A partner for this site on the 4-hydroxyphenylpyruvate dioxygenase-related hemolysin from Pseudomonadota had to meet a chemically mixed surface. A strand offered backbone hydrogen bonds, while nonpolar, polar and charged side chains were spread over that strand, a helix and the nearby loops.

Target sequence: MHDYHGEGIQHVALSTENIYHTVHALRKNGVSFLDVPDTYYEMIAERIPWHQEPLNQLQAEKILIDGEKTPESGLLLQIFTENIFGPVFFEIIQRRGNQGFGEGNFQALFEAIERDQIKRGTLKETS

Starting minibinder, 78 residues: DREFIEAIVQIGLDLAQFFVDLLNNNGPDEYGYYLDPSNLYVVITVRHRGRTYHFHISPRERTYSYEDEDGYYEYPLN

The two are predicted to dock like this:
């Protein structure tokens, strides 16, 4: 689906100094965010075993966490809104040393959603 | 391409203002926190003429910067 990358804005991120409070405030003001299945949070310890974020708050606010298996990369906290501006991806981020764009989270979220859907019987496994 | 860069920067500023207005109309949350316009930082990823740009727009620092495949550039906001 990415082999047609047209001209223009692909996504927008808003950086914050406290993503937990910012996301909470945005929800209170009517901003909707993509849901994240519990399977995603079950996978975090294997993906990023060194993180020290409060897992219960990540899960409660549906915030994603990205980083490498070792701490040199730092952490990125991010969350994506539902369709505020049509097809443009919009996200809220907080960087704790990580310089990336959440590339690991796209794969991890896709895998978590697929596992959740297979678990619920809404998607058959395919190659 | 200066016109492209200035257009993206203006879009970033407009989006930043939109979120500031959204949150400030309802006041701070139960902890006294809300999106502080002086701490706002916008990142825009955009494709233009086959290149990918990552813009960083900081109203607080009164700067913007962008990074493409060739390098990193930083400039003041007007």

The starting binder paired its first strand with the target strand and laid a helix alongside. Each mutant was made from, and compared with, the baseline, the best design up to that point. All structures and effects on binding came from computational prediction, and none was measured.

## Mutant 1: positions 46 and 49

The binder substitutions were V to D at position 46 and R to K at position 49. V46, in the first strand, had rested against target G8 and I9, and loop residue R49 had made a backbone hydrogen bond to target E7. The mutant was predicted to bind worse and was set aside. It could not be placed reliably on the target. A charge beside nonpolar target I9 was a plausible cause, although neither substitution was tested alone.

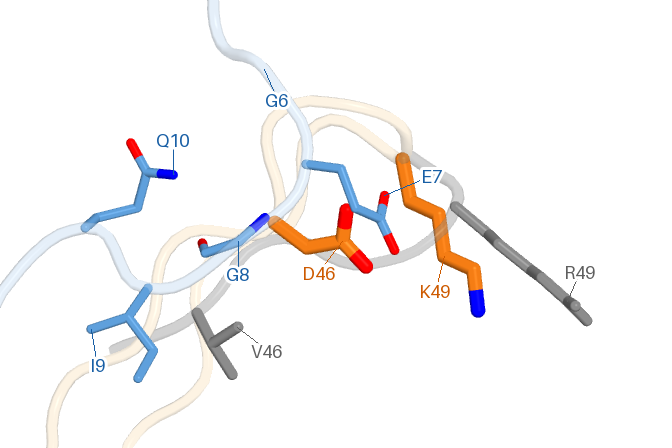
V to D at position 46 and R to K at position 49, overlaid on the baseline pose near target G6 to Q10, with old side chains gray, new ones orange and target residues blue. These views use one predicted model apiece and draw its polar contacts as dashes; the text counts only contacts that most of the models share.

## Mutant 2: position 41

Y to H at position 41 altered a strand residue that met target S15 through both packing and backbone pairing. Predicted binding was essentially unchanged. Histidine kept only the backbone bond, suggesting that the tyrosine's packing contributed little.

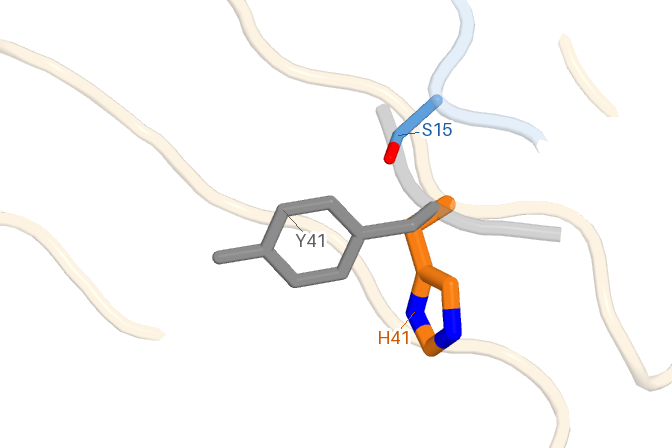
Y to H at position 41, beside target S15.

## Mutant 3: positions 18 and 47

F to L at position 18 accompanied R to S at position 47. Helical F18 had touched target F85, while strand residue R47 had contacted target H5 and Q10 and paired with G8. No clear gain or loss was predicted. L18 made no lasting contact, but S47 preserved the pairing and hydrogen-bonded to target Q10, perhaps offsetting the lost packing.

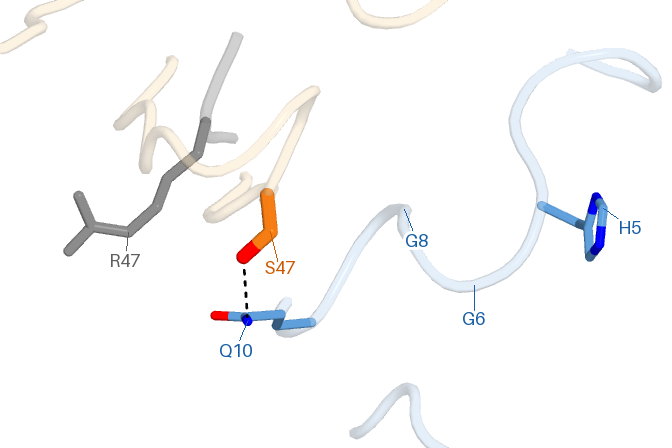
R to S at position 47, with target H5, G6, G8 and Q10.

## Mutant 4: position 48

H to Y at position 48 replaced a strand residue that lay against target E7 and hydrogen-bonded to it. The mutant was expected to bind about as well as the baseline. Tyrosine only grazed that glutamate, so the histidine's contacts appeared dispensable.

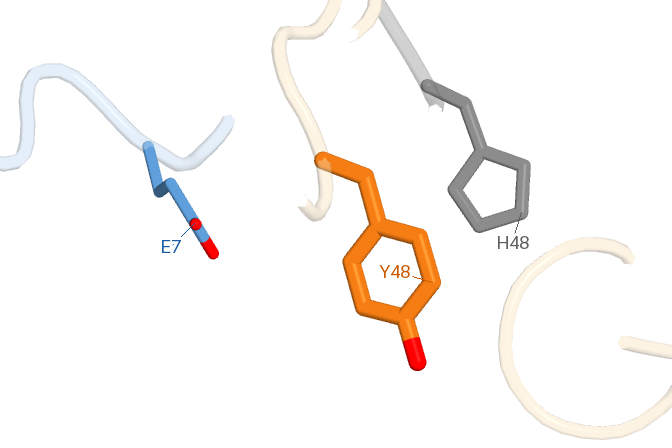
H to Y at position 48, near target E7.

## Mutant 5: position 45

Binder T45 paired with the backbone of target Q10 and H11, and also packed against and hydrogen-bonded to that histidine. T to Q at position 45 left predicted binding about level. Glutamine retained these interactions and added packing with target Q10, while binder N26 lost its hydrogen bond to target N29. Either polar side chain seemed acceptable.

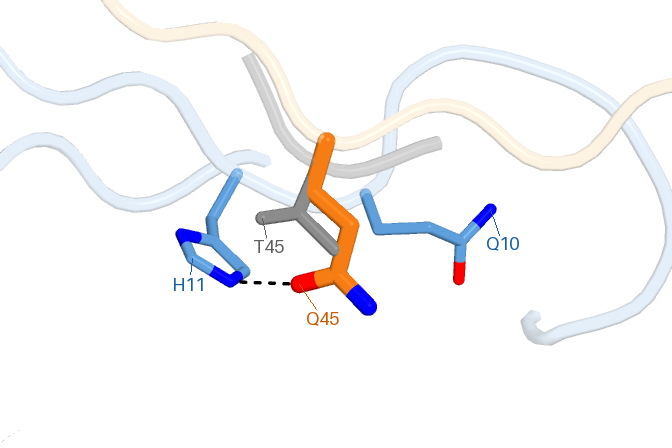
T to Q at position 45, opposite target Q10 and H11.

## Mutant 6: positions 29 and 54

This mutant combined D to L at position 29 with H to E at position 54. Loop residue D29 had brushed target H21, H24 and K28, and H54, in the second strand, had touched target F101. Predicted binding scarcely moved. L29 found no consistent partner and E54 hardly reached target F101, suggesting that both positions were peripheral.

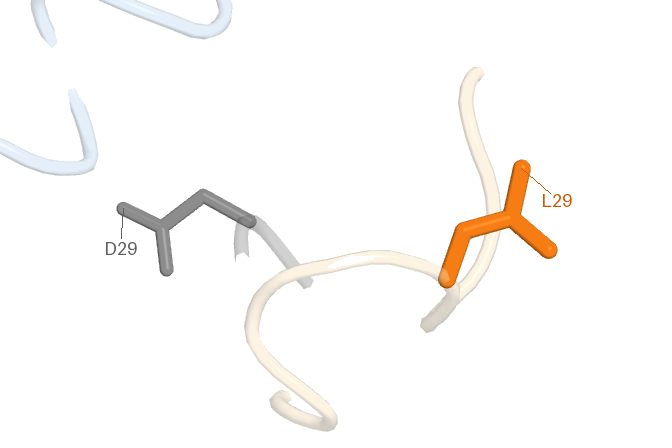
D to L at position 29, with the old binder overlaid on the new pose and no target residue near enough to draw.

## Mutant 7: position 39

N to Y at position 39 enlarged a loop residue lying against target E17. The predicted effect was neutral. Tyrosine touched the same glutamate, and its ring apparently found nothing more to engage. The starting design remained the baseline.

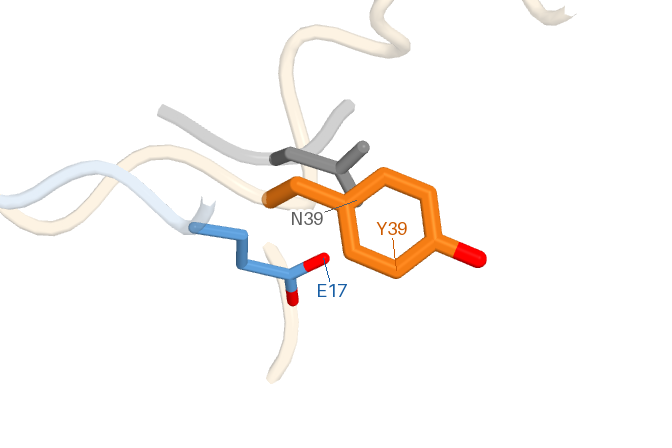
N to Y at position 39, beside target E17.

## Mutant 8: positions 41 and 43

The first strand received Y to E at position 41 and V to F at position 43. Y41 had paired with and packed against target S15, whereas V43 had made only a backbone bond to target A13. The mutant was predicted to bind better and became the baseline. E41 kept both contacts, and F43 added packing against target A13, although binder T45 and H48 lost some contacts. A ring covering the small alanine was a plausible benefit, but the two contributions could not be separated.

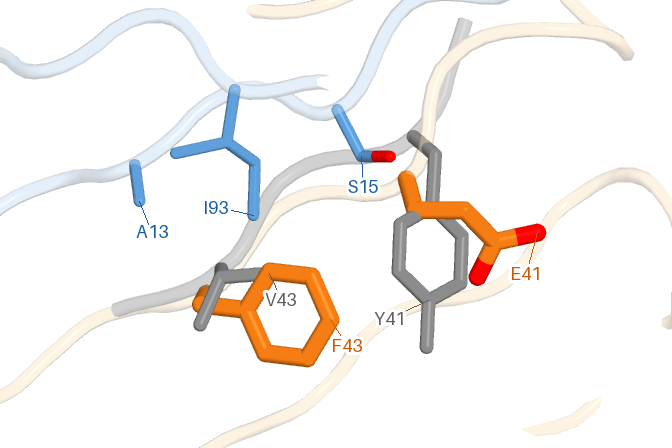
Y to E at position 41 and V to F at position 43, with target A13, S15 and I93.

## Mutant 9: position 40

L to F at position 40 changed a loop residue that touched target T16 in this baseline. Predicted binding was improved, and the substitution was carried forward. F40 reached both target L14 and T16, so the larger ring probably buried more nonpolar surface.

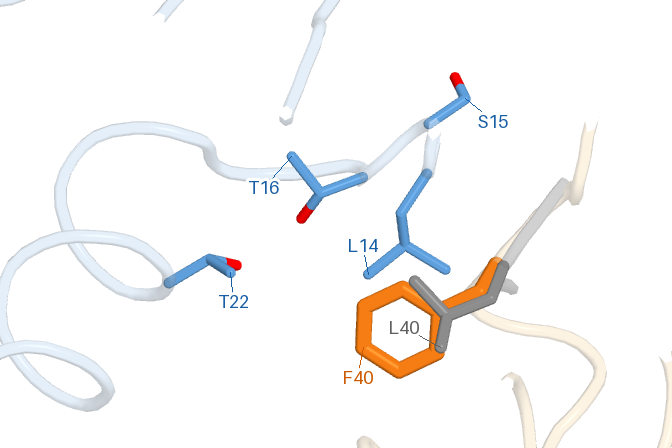
L to F at position 40, among target L14, S15, T16 and T22.

## Mutant 10: positions 41 and 67

E to S at position 41 came with E to R at position 67. E41 had paired with and rested on target S15, while E67, in the third strand, had no regular target contact. Binding was predicted to stay much the same, and the baseline stood. S41 kept only the backbone bond and R67 remained unengaged, again suggesting that position 41 worked mainly through its backbone.

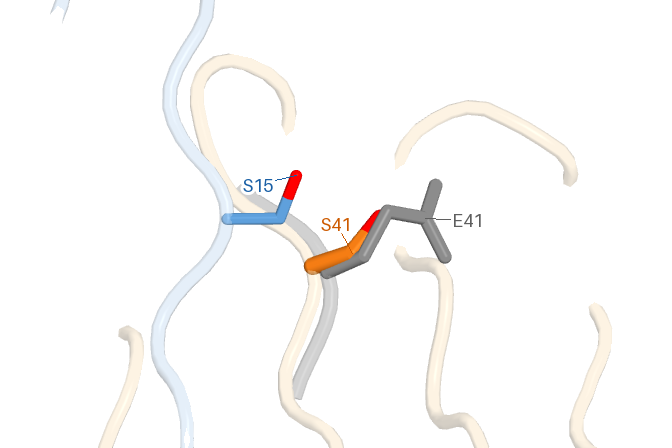
E to S at position 41, opposite target S15.

## Mutant 11: positions 15 and 35

The substitutions were L to I at position 15 and L to Y at position 35. Helical L15 had contacted target V12 and F90, and loop residue L35 had lacked a stable partner. This mutant was expected to be a stronger binder, and both substitutions entered the baseline. I15 kept the same partners, and Y35 skimmed target H21, T22 and A25. Elsewhere, binder F19 reached target I84, and binder E30 gained a hydrogen bond to target H24 and a salt bridge with K28, while binder L22 left target L26. The benefit may have come from a resettled interface, with neither substitution separable as its cause.

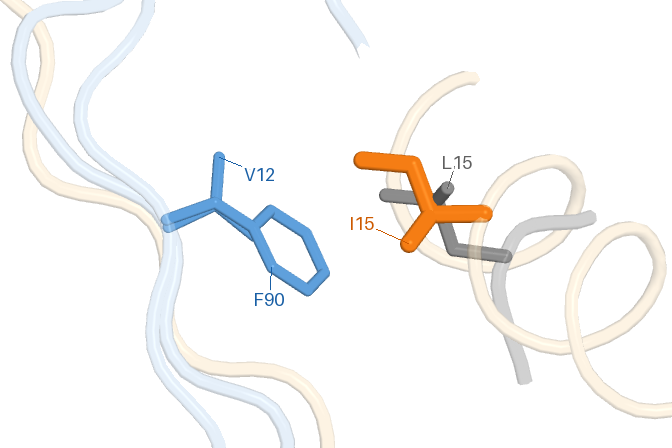
L to I at position 15, against target V12 and F90.

## Mutant 12: positions 30 and 31

E to D at position 30 and Y to D at position 31 shortened two loop side chains. E30 had engaged target H24 and K28, and Y31 had leaned on target H21 and H24. Predicted binding was comparable, and neither substitution was kept. D30 retained only the salt bridge and D31 just reached target H21, so the lost contacts seemed to matter little.

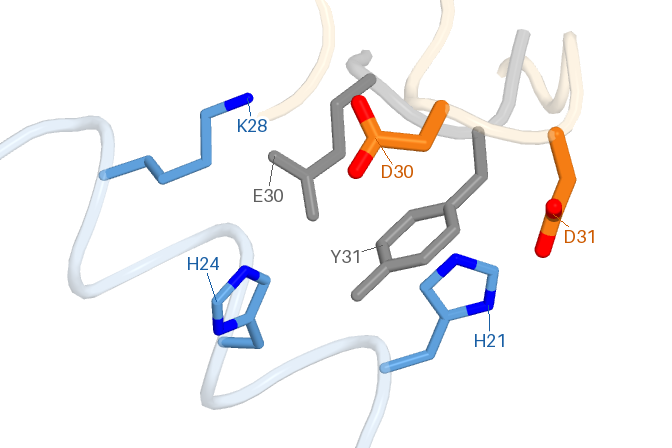
E to D at position 30 and Y to D at position 31, facing target H21, H24 and K28.

## Mutant 13: positions 19 and 45

F to M at position 19 was combined with T to W at position 45. Helical F19 had nestled among target L14, L26, I84, F85 and F90, and T45 had paired with target Q10 and H11. A large predicted loss followed, leaving the baseline in place. No dependable bound structure emerged to explain it. Removal of the ring, crowding by tryptophan, or both could have been responsible.

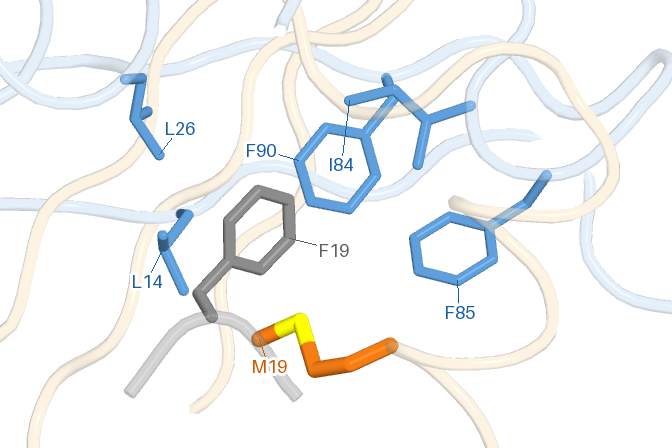
F to M at position 19, overlaid on the baseline pose among target L14, L26, I84, F85 and F90.

## Mutant 14: position 22

L to F at position 22 enlarged a helix residue touching target N29. The mutant was expected to be a weaker binder and was dropped. F22 touched target L26 and V31 as well as N29, so the contacts did not explain the result. The rigid ring may have fitted less comfortably against the target helix.

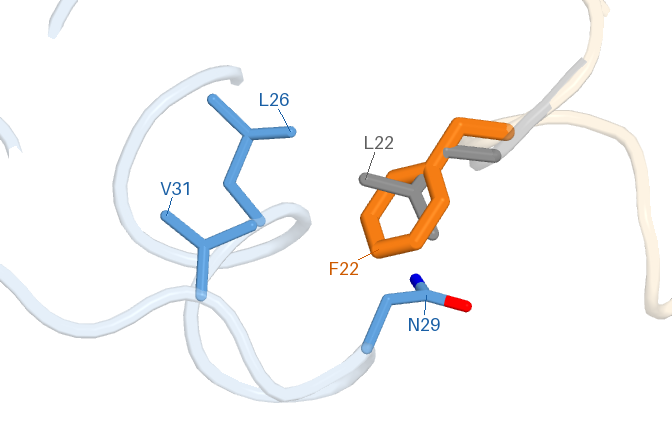
L to F at position 22, with target L26, N29 and V31.

## Mutant 15: positions 19 and 41

F to D at position 19 replaced the ring in the target's nonpolar cluster, and E to N at position 41 altered the partner of target S15. The mutant was predicted to bind far worse and was not retained. D19 touched only target L14, and N41 kept just the backbone bond. Given the tolerance of position 41, the likelier cause was exchanging broad hydrophobic contact for a carboxylate, which is costly to remove from water.

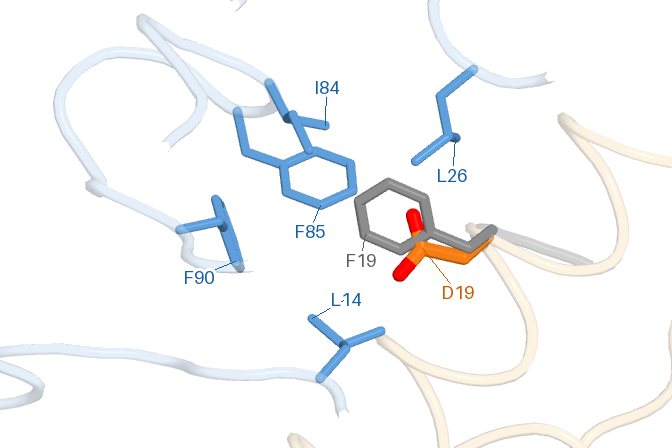
F to D at position 19, with target L14, L26, I84, F85 and F90.

## Mutant 16: positions 19 and 35

F to L at position 19 was joined by Y to Q at position 35. F19 had spanned the nonpolar cluster, and Y35 had lightly touched the target helix. Predicted binding was reduced, so the baseline held. L19 contacted only target L26, and Q35 had no steady partner. Binder I15 gained target L14, but binder E30 lost both polar interactions and binder Y31 left target H21. Leucine may have been too small for the cluster, though the loop substitution could also have contributed.

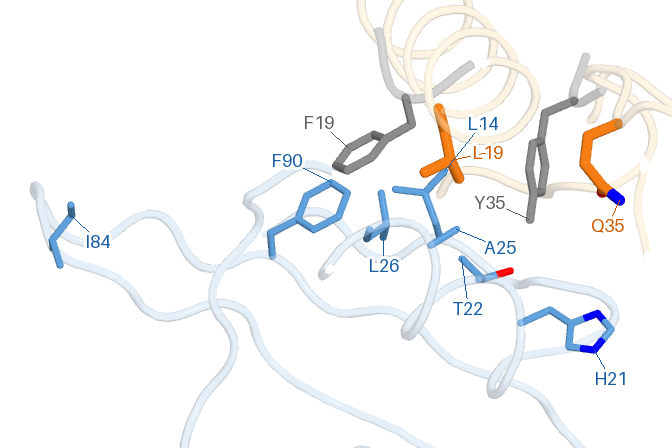
F to L at position 19 and Y to Q at position 35, with target L14, H21, T22, A25, L26, I84 and F90.

## What the predictions favored

The best design was mutant 11, which carried I15, Y35, F40, E41 and F43. It had a confidently modelled interface and was predicted to bind far better than the start.

Final sequence: DREFIEAIVQIGLDIAQFFVDLLNNNGPDEYGYYYDPSNFEVFITVRHRGRTYHFHISPRERTYSYEDEDGYYEYPLN

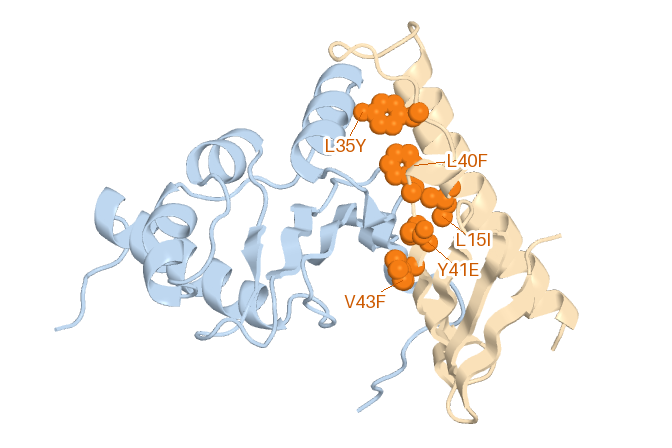
The final complex, with the target pale blue, the binder pale orange and side chains differing from the start as orange spheres.

The predictions favored a binder strand, at positions 41 to 47, paired with the target backbone from G8 to S15 and flanked by hydrophobic packing. On the binder helix, that meant an aliphatic residue at 15, leucine over phenylalanine at 22, and phenylalanine at 19 to span target L14, L26, I84, F85 and F90. Every mutant lacking F19 was predicted to bind worse, although each carried a second substitution. Phenylalanine at 40 gave the only individually established predicted gain, whereas E41 with F43, and I15 with Y35, were favored as pairs.

Binder positions 39, 41, 47 and 48 tolerated different side chains, and either acidic residue at 30 reached target K28. The predictions argued against charge at the nonpolar contacts of positions 19 and 46, a smaller side chain at 19, extra bulk at 22 and, less certainly, tryptophan at 45.